The target is a Chloroflexota protein containing a mycothiol-dependent maleylpyruvate isomerase metal-binding domain: MATREEIIAGLELTVAQGKRTTSLFDEGEWESKRACGWTPKEVYSHLASVAAVVPNLAQGLMNAPEDRDIALRVDDVDEMNARSVAAMASMTPEQVMAAFEGNYQKLIDFVKSLPDEQLKAKRRFFSQAVAVSDILANVIMLHGVHHVYEAASRSGAPA

The starting design is a 77-residue minibinder: GKTRFRYAARLERDGDGNRVVALHIDRDGERHEFAFLVFSPKEERISRRMIRVYARNLRKASPEAYRFFVSLLQLRQ

Backbone model:
């Protein structure tokens, strides 16, 4: 299973690379759609929104009955993401990045605060018993670092 | 039938010249690529470790969980 230190390292990498790669963006770059169909502003709005929600979702997982299966529909997730991005559409890139950084710091602090017993706890995820630490690693850590790449890359894929 | 799952993580360059660790995944004929920026050897090591955690969980995941994780990373097709 993923360790606390691995999860935190990935979240810190996400923030550091997000700041680095956007530091020279002008307005045109912030509004230029990437291969994923979102602009960089929309990508970072999405990352900020997910980071804000994940501590509550993780707490809900730990409070749910151990045999409750967590399975999400892709269409429902896509709709939720679209609403979250739309809710931030009036914000400037600077405001979006501040929310991204602030929400990621709260997320890092949340991961630091979790007892080891809760990280090791298993919950049913798509009919599999999965450690909470591995759910966090897949849902927030890997997800964030890849989206930072998508926002930074105009080509969308390695050659 | 049997479920086939393969993955590879390689240090590559993208079309913009960025250095990346690219995760290539093939599960039952579905192929996906993810990439993580690399500015230093330390970041390469972190990215490769993250990829190993992800790939381990994909090996255990049901077809539904696999499609869900892929969709999370790509948001929409």

The site centres on a helical stretch of the target bearing Asn138, Leu142, Val145, His146 and Tyr149. Around it lie the target's Glu6, Leu13 and Gln17, its Phe125 and Phe126, and its tail near Pro158. The binder covers this surface with three strands, two helices and their loops.

Every structure here, and every rise, fall or tie in binding, is a computed estimate rather than a measurement. Each variant is compared with the parent, meaning the best design so far.

Q: Does R13L/L72F leave predicted binding unchanged?

A: No, it falls sharply. In the parent, binder Arg13 shares a backbone hydrogen bond with target Ala159, and binder Leu72 grazes target Val77, His143 and His147. The variant cannot be placed reliably on the target, so its contacts cannot show which edit is responsible.

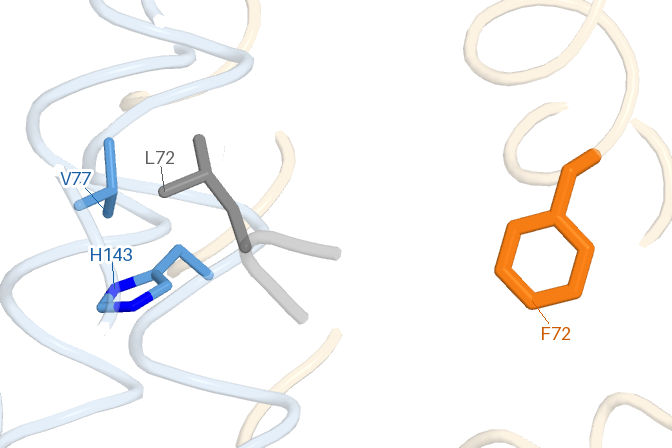
L72F overlaid on the parent's pose, with the old side chain gray, the new one orange, and target Val77 and His143 blue. Dashes in these pictures mark polar contacts in a single prediction; the text goes by what most predictions agree on, which may be fewer bonds.

Q: A35G/S71T: keep or toss?

A: Toss; modelled binding is far worse, with no dependable pose. Binder Ala35 hydrogen-bonds through its backbone to target His146 and rests against Tyr149, while binder Ser71 touches target Val74. Glycine may loosen the strand, and branched threonine may suit the helix poorly.

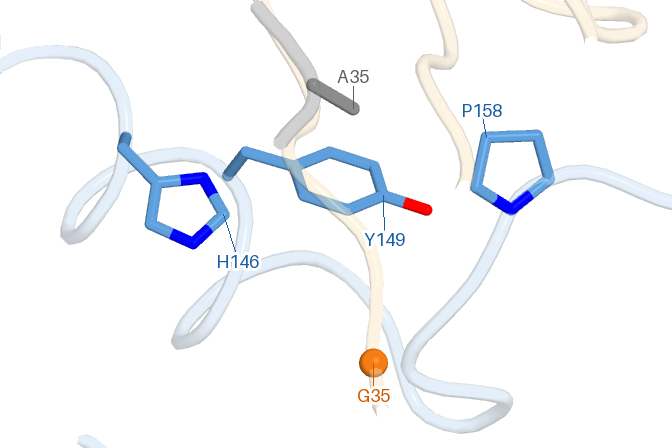
A35G on the parent's pose, with target His146, Tyr149 and Pro158.

Q: Say we put E12F/R76V into the binder. Gain, loss, or no real change?

A: A large predicted loss. Binder Glu12 only brushes the target's tail, and binder Arg76 lightly touches target Cys36, Trp38 and Asp78. With both charges replaced by hydrophobic groups, the binder's placement becomes uncertain, which such faint contacts do not explain.

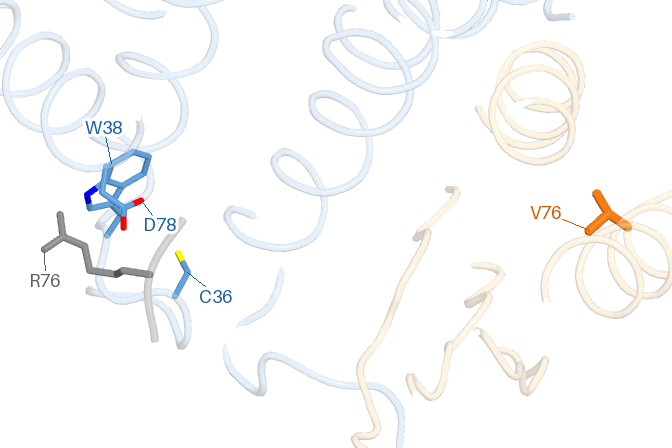
R76V on the parent's pose, with target Cys36, Trp38 and Asp78.

Q: What does V20W/R56L do to the interaction?

A: It is predicted to loosen it greatly, leaving no clear binding mode. Binder Val20 sits against target Tyr149 and Pro158, where tryptophan may be too bulky. Binder Arg56 touches target Met1 and forms a salt bridge with Asp134, which leucine cannot make.

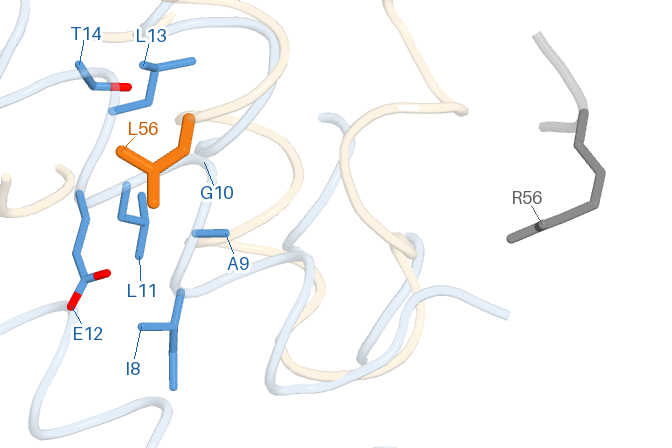
R56L on the parent's pose, with target Ile8 through Thr14.

Q: True or false: A35P/M50L weakens predicted binding.

A: True, and by a lot, with no trustworthy pose. Proline fits strands poorly and may distort the binder backbone that bonds to target His146. Binder Met50, which lies against target Met141, Leu142 and Val145, changes too, so this variant cannot separate the effects.

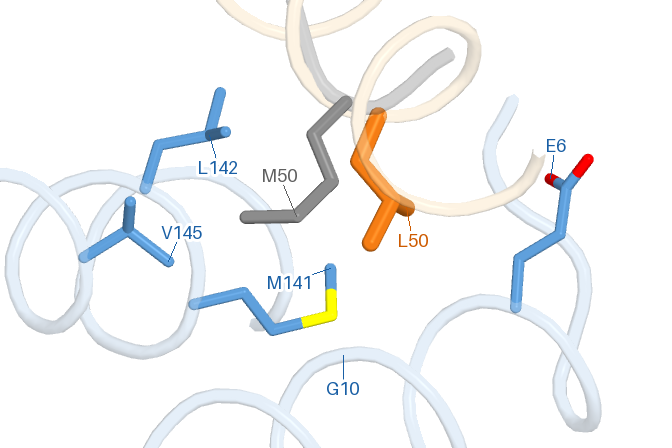
M50L with target Met141, Leu142 and Val145.

Q: Suppose we introduce E43D/R76N. What happens to binding?

A: It is expected to drop steeply, and the new contacts are uncertain. Binder Glu43 leans on target Leu13 and hydrogen-bonds to Gln17. Aspartate keeps the charge but, being a carbon shorter, may not reach. Losing the binder's peripheral Arg76 could also contribute.

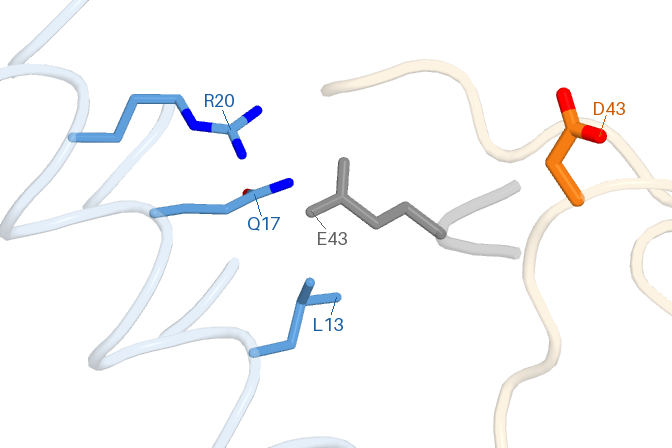
E43D on the parent's pose, with target Leu13, Gln17 and Arg20.

Q: Does E33Y/R49K leave binding unchanged?

A: No, computed binding goes far down, and no pose is convincing. Binder Glu33 skims target Pro158, and binder Arg49 forms a salt bridge with target Glu6. Lysine retains that positive charge, so the contacts offer no clear explanation.

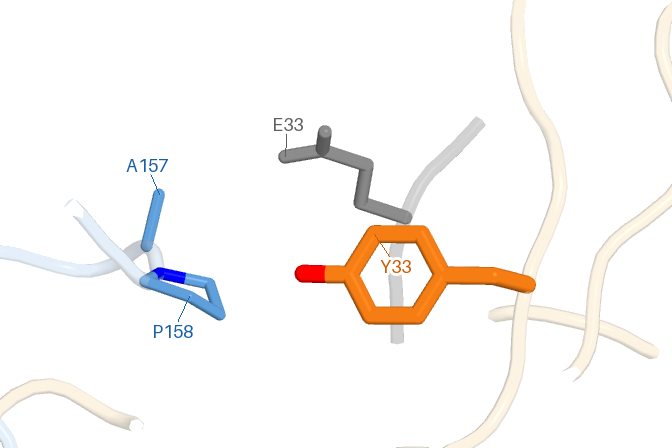
E33Y on the parent's pose, with target Ala157 and Pro158.

Q: Y54I/S71V: keep or toss?

A: Toss; predicted binding is much worse, and the complex is ill defined. Binder Tyr54 covers target Asn138 and Leu142, a span isoleucine may not match. Valine also replaces the binder's small Ser71 beside target Val74, so both helices receive a β-branched residue that may fit awkwardly.

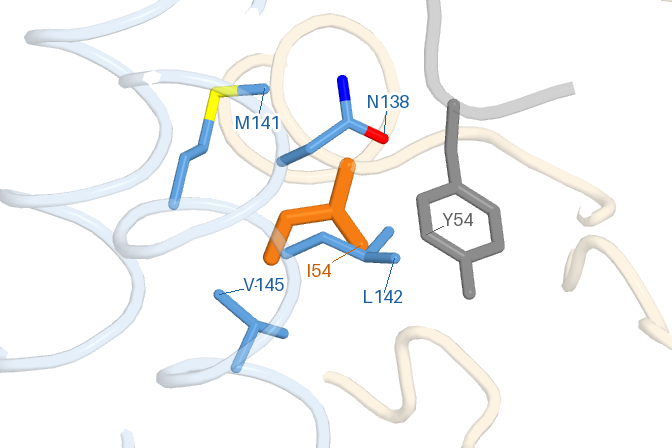
Y54I on the parent's pose, with target Asn138 and Leu142.

Q: Say we build in F36Y/I46L. Gain, loss, or no real change?

A: A heavy predicted loss, with no reliable pose, so the starting design is still the parent. Binder Phe36 nestles against target Leu142, Val145 and His146, where an added hydroxyl may lack room or a partner. The second edit reshapes binder Ile46, which meets target Ala9 and Leu13.

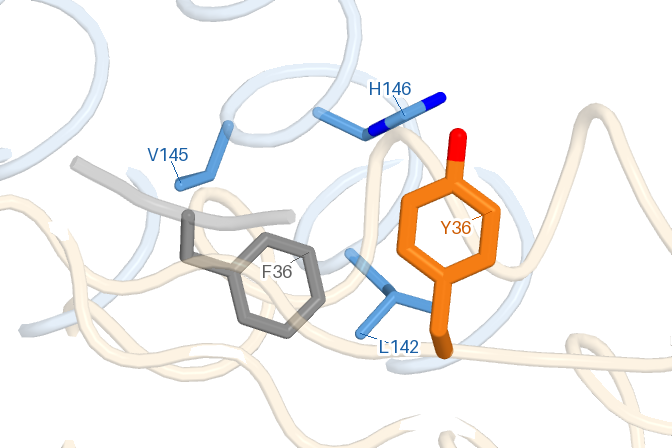
F36Y on the parent's pose, with target Leu142, Val145 and His146.

Q: What does R49E/F69R do to the interaction?

A: It tightens the modelled interaction, and both edits enter the parent. Binder Arg69 keeps phenylalanine's contacts with target Phe125 and Asn138 and adds a hydrogen bond to Asn138. A long stem with a polar tip plausibly suits this half-aromatic, half-polar patch.

Binder Glu49 makes no steady contact, so the salt bridge to target Glu6 disappears, as does the one from binder Arg56 to target Asp134. Elsewhere, binder Asp16 gains a hydrogen bond to target Ser155, and binder Val53 reaches target Met141. Neither edit can be credited alone.

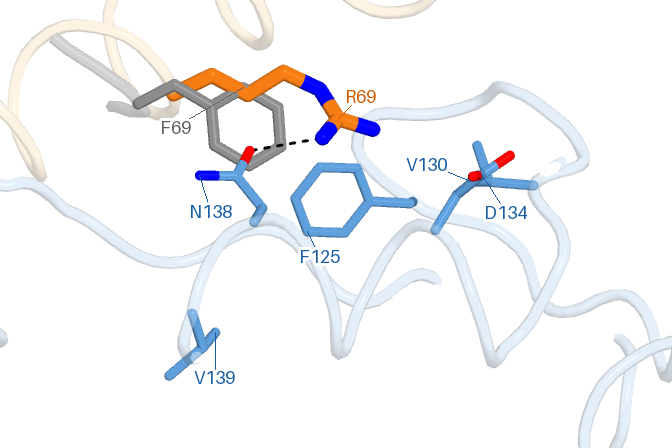
F69R with target Phe125, Asp134 and Asn138.

Q: True or false: S62E/L72V weakens predicted binding.

A: False; it hardly shifts, and the parent stays. Binder Glu62 retains serine's backbone hydrogen bond to target Gln128 and now rests against that residue too. Binder Val72 settles against target His143, which leucine only grazed. The extra contacts bring no evident benefit.

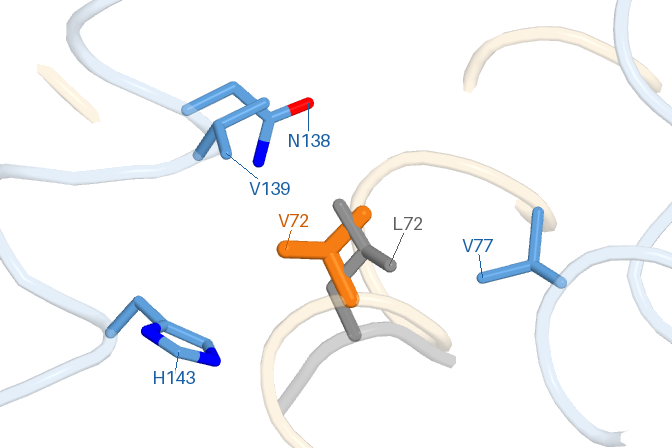
L72V with target Val77, Asn138, Val139 and His143.

Q: Suppose we introduce F36Y/S47L. What happens to binding?

A: Predicted binding decreases greatly, and the binder finds no clear placement. Binder Ser47 scarcely reaches target Leu13, and leucine adds bulk there. F36Y has now fared badly with different partners, suggesting, without proof, that the patch around target Leu142 disfavors the hydroxyl.

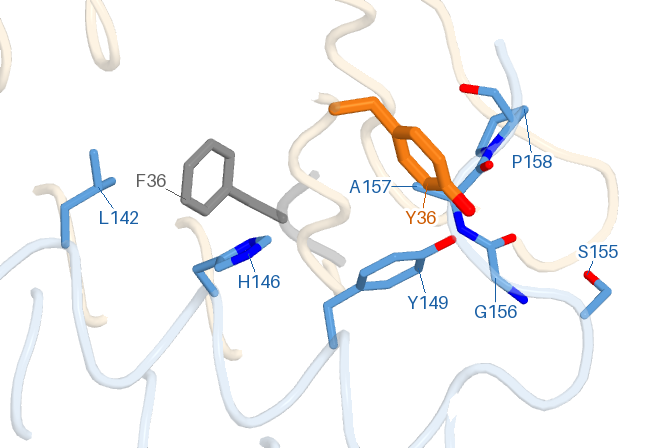
F36Y on the parent's pose, with target Leu142, His146 and Tyr149.

Q: Does A35P/E64K leave binding unchanged?

A: No, modelled binding plunges, with no credible pose. E64K reverses a binder charge beside target Phe126. Still, every variant replacing binder Ala35 has done badly, so disturbing the strand next to target His146 is a plausible cause.

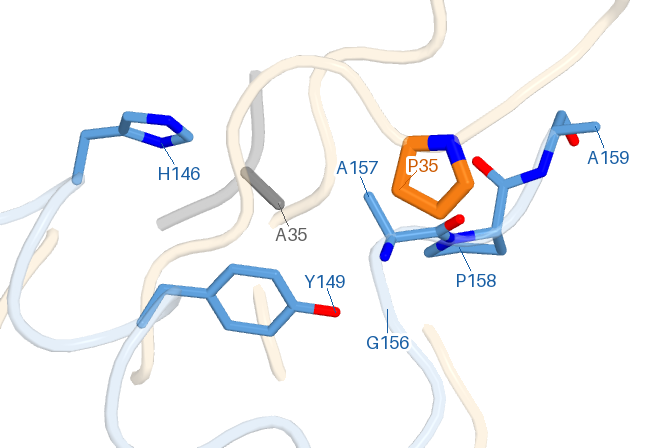
A35P on the parent's pose, with target His146, Tyr149 and Pro158.

Q: E43Y/F68L: keep or toss?

A: Toss; expected binding is far poorer, and the new contacts are unresolved. Binder Phe68 sits in a hydrophobic cluster of target Leu72, Val77, Phe125 and Phe126, which leucine may underfill. Tyrosine at binder position 43 may also disrupt the hydrogen bond to target Gln17.

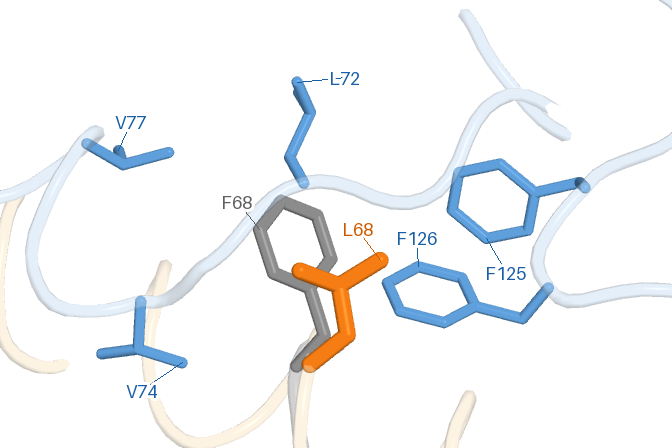
F68L on the parent's pose, with target Leu72, Val77, Phe125 and Phe126.

Q: Say we make F34Y/R69Q. Gain, loss, or no real change?

A: No real change is predicted, so the parent stands. Binder Tyr34 lies against target His146 as phenylalanine did. Binder Gln69 keeps arginine's contacts with target Phe125 and Asn138, including the hydrogen bond, suggesting that a positive charge is not essential here.

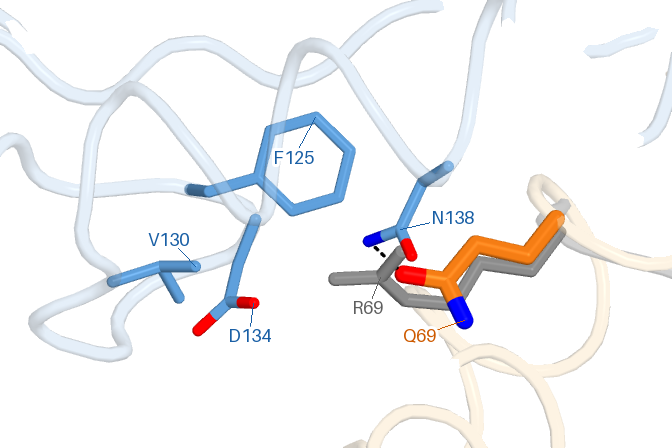
R69Q with target Phe125, Asp134 and Asn138.

Q: What does A65Y/L73F do to the interaction?

A: It loosens the predicted interaction, and the edits are dropped. Binder Tyr65 extends beyond alanine's contact with target Phe126 to Phe125, Gln128 and Val130. Binder Phe73 touches target Leu142, His143 and His146 but lacks leucine's backbone hydrogen bond to His146. Meanwhile, binder Phe68 loses target Val77, and binder Arg69 loses target Phe125. The larger rings may be displacing their neighbours.

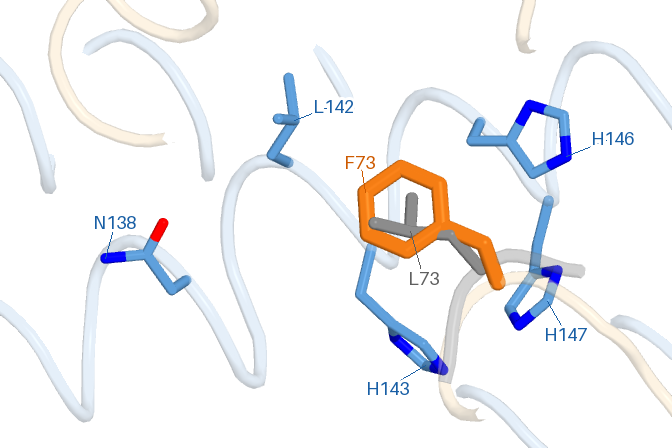
L73F with target Leu142, His143 and His146.

Q: True or false: M50L/R69Y weakens predicted binding.

A: False; predicted binding strengthens, and both edits are kept. Binder Tyr69 preserves the contacts with target Phe125 and Asn138, offering a ring to the first and a hydrogen bond to the second. Binder Leu50 holds target Met141 and Leu142 while trading Gly10 and Val145 for Glu6.

Binder Tyr54 and Asn57 close in on target Asn138, with Asn57 adding a hydrogen bond, although binder Ile46 loses target Ala9 and Leu13. Either edit could drive the gain. That M50L is acceptable here points to proline as the likelier problem in A35P/M50L.

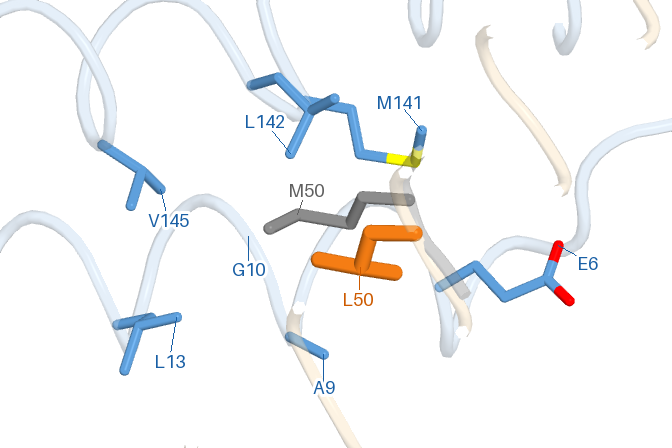
M50L with target Glu6, Gly10, Met141, Leu142 and Val145.

The best design carries R49E/M50L/F69Y and is predicted to bind far better than the start, with a confidently modelled interface: GKTRFRYAARLERDGDGNRVVALHIDRDGERHEFAFLVFSPKEERISRELIRVYARNLRKASPEAYRFYVSLLQLRQ

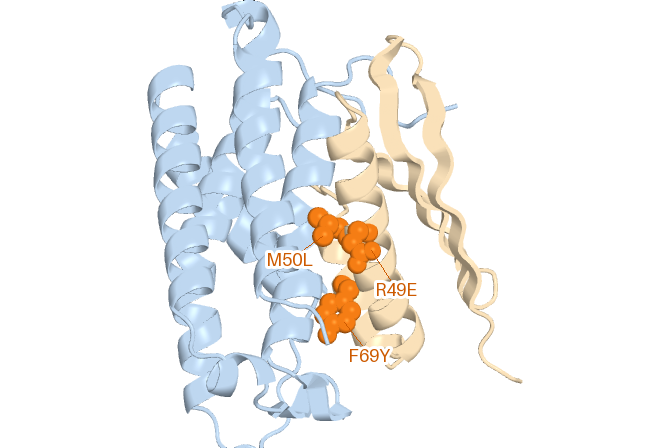
The final complex, with the target pale blue, the binder pale orange, and the R49E/M50L/F69Y side chains as orange spheres.

The predictions favor a snug hydrophobic core with well-placed hydrogen bonds, though paired edits make each preference an inference. On the binder, that means Phe36 against target Leu142 and Val145, Phe68 against target Phe125 and Phe126, and leucine or methionine at position 50. Binder Ala35 holds the strand beside target His146, and binder Glu43 reaches target Gln17. Binder position 69 appears to want a side chain that both contacts target Phe125 and hydrogen-bonds to Asn138, as tyrosine does in the best design, supported by binder Tyr54 and Asn57.

The predictions disfavor variants with glycine or proline at binder position 35, tyrosine at 36, smaller side chains at 54 or 68, or large rings at 20, 65 and 73. They do not require salt bridges to target Glu6 or Asp134, and they give little reason to add contacts at the expense of the existing fit.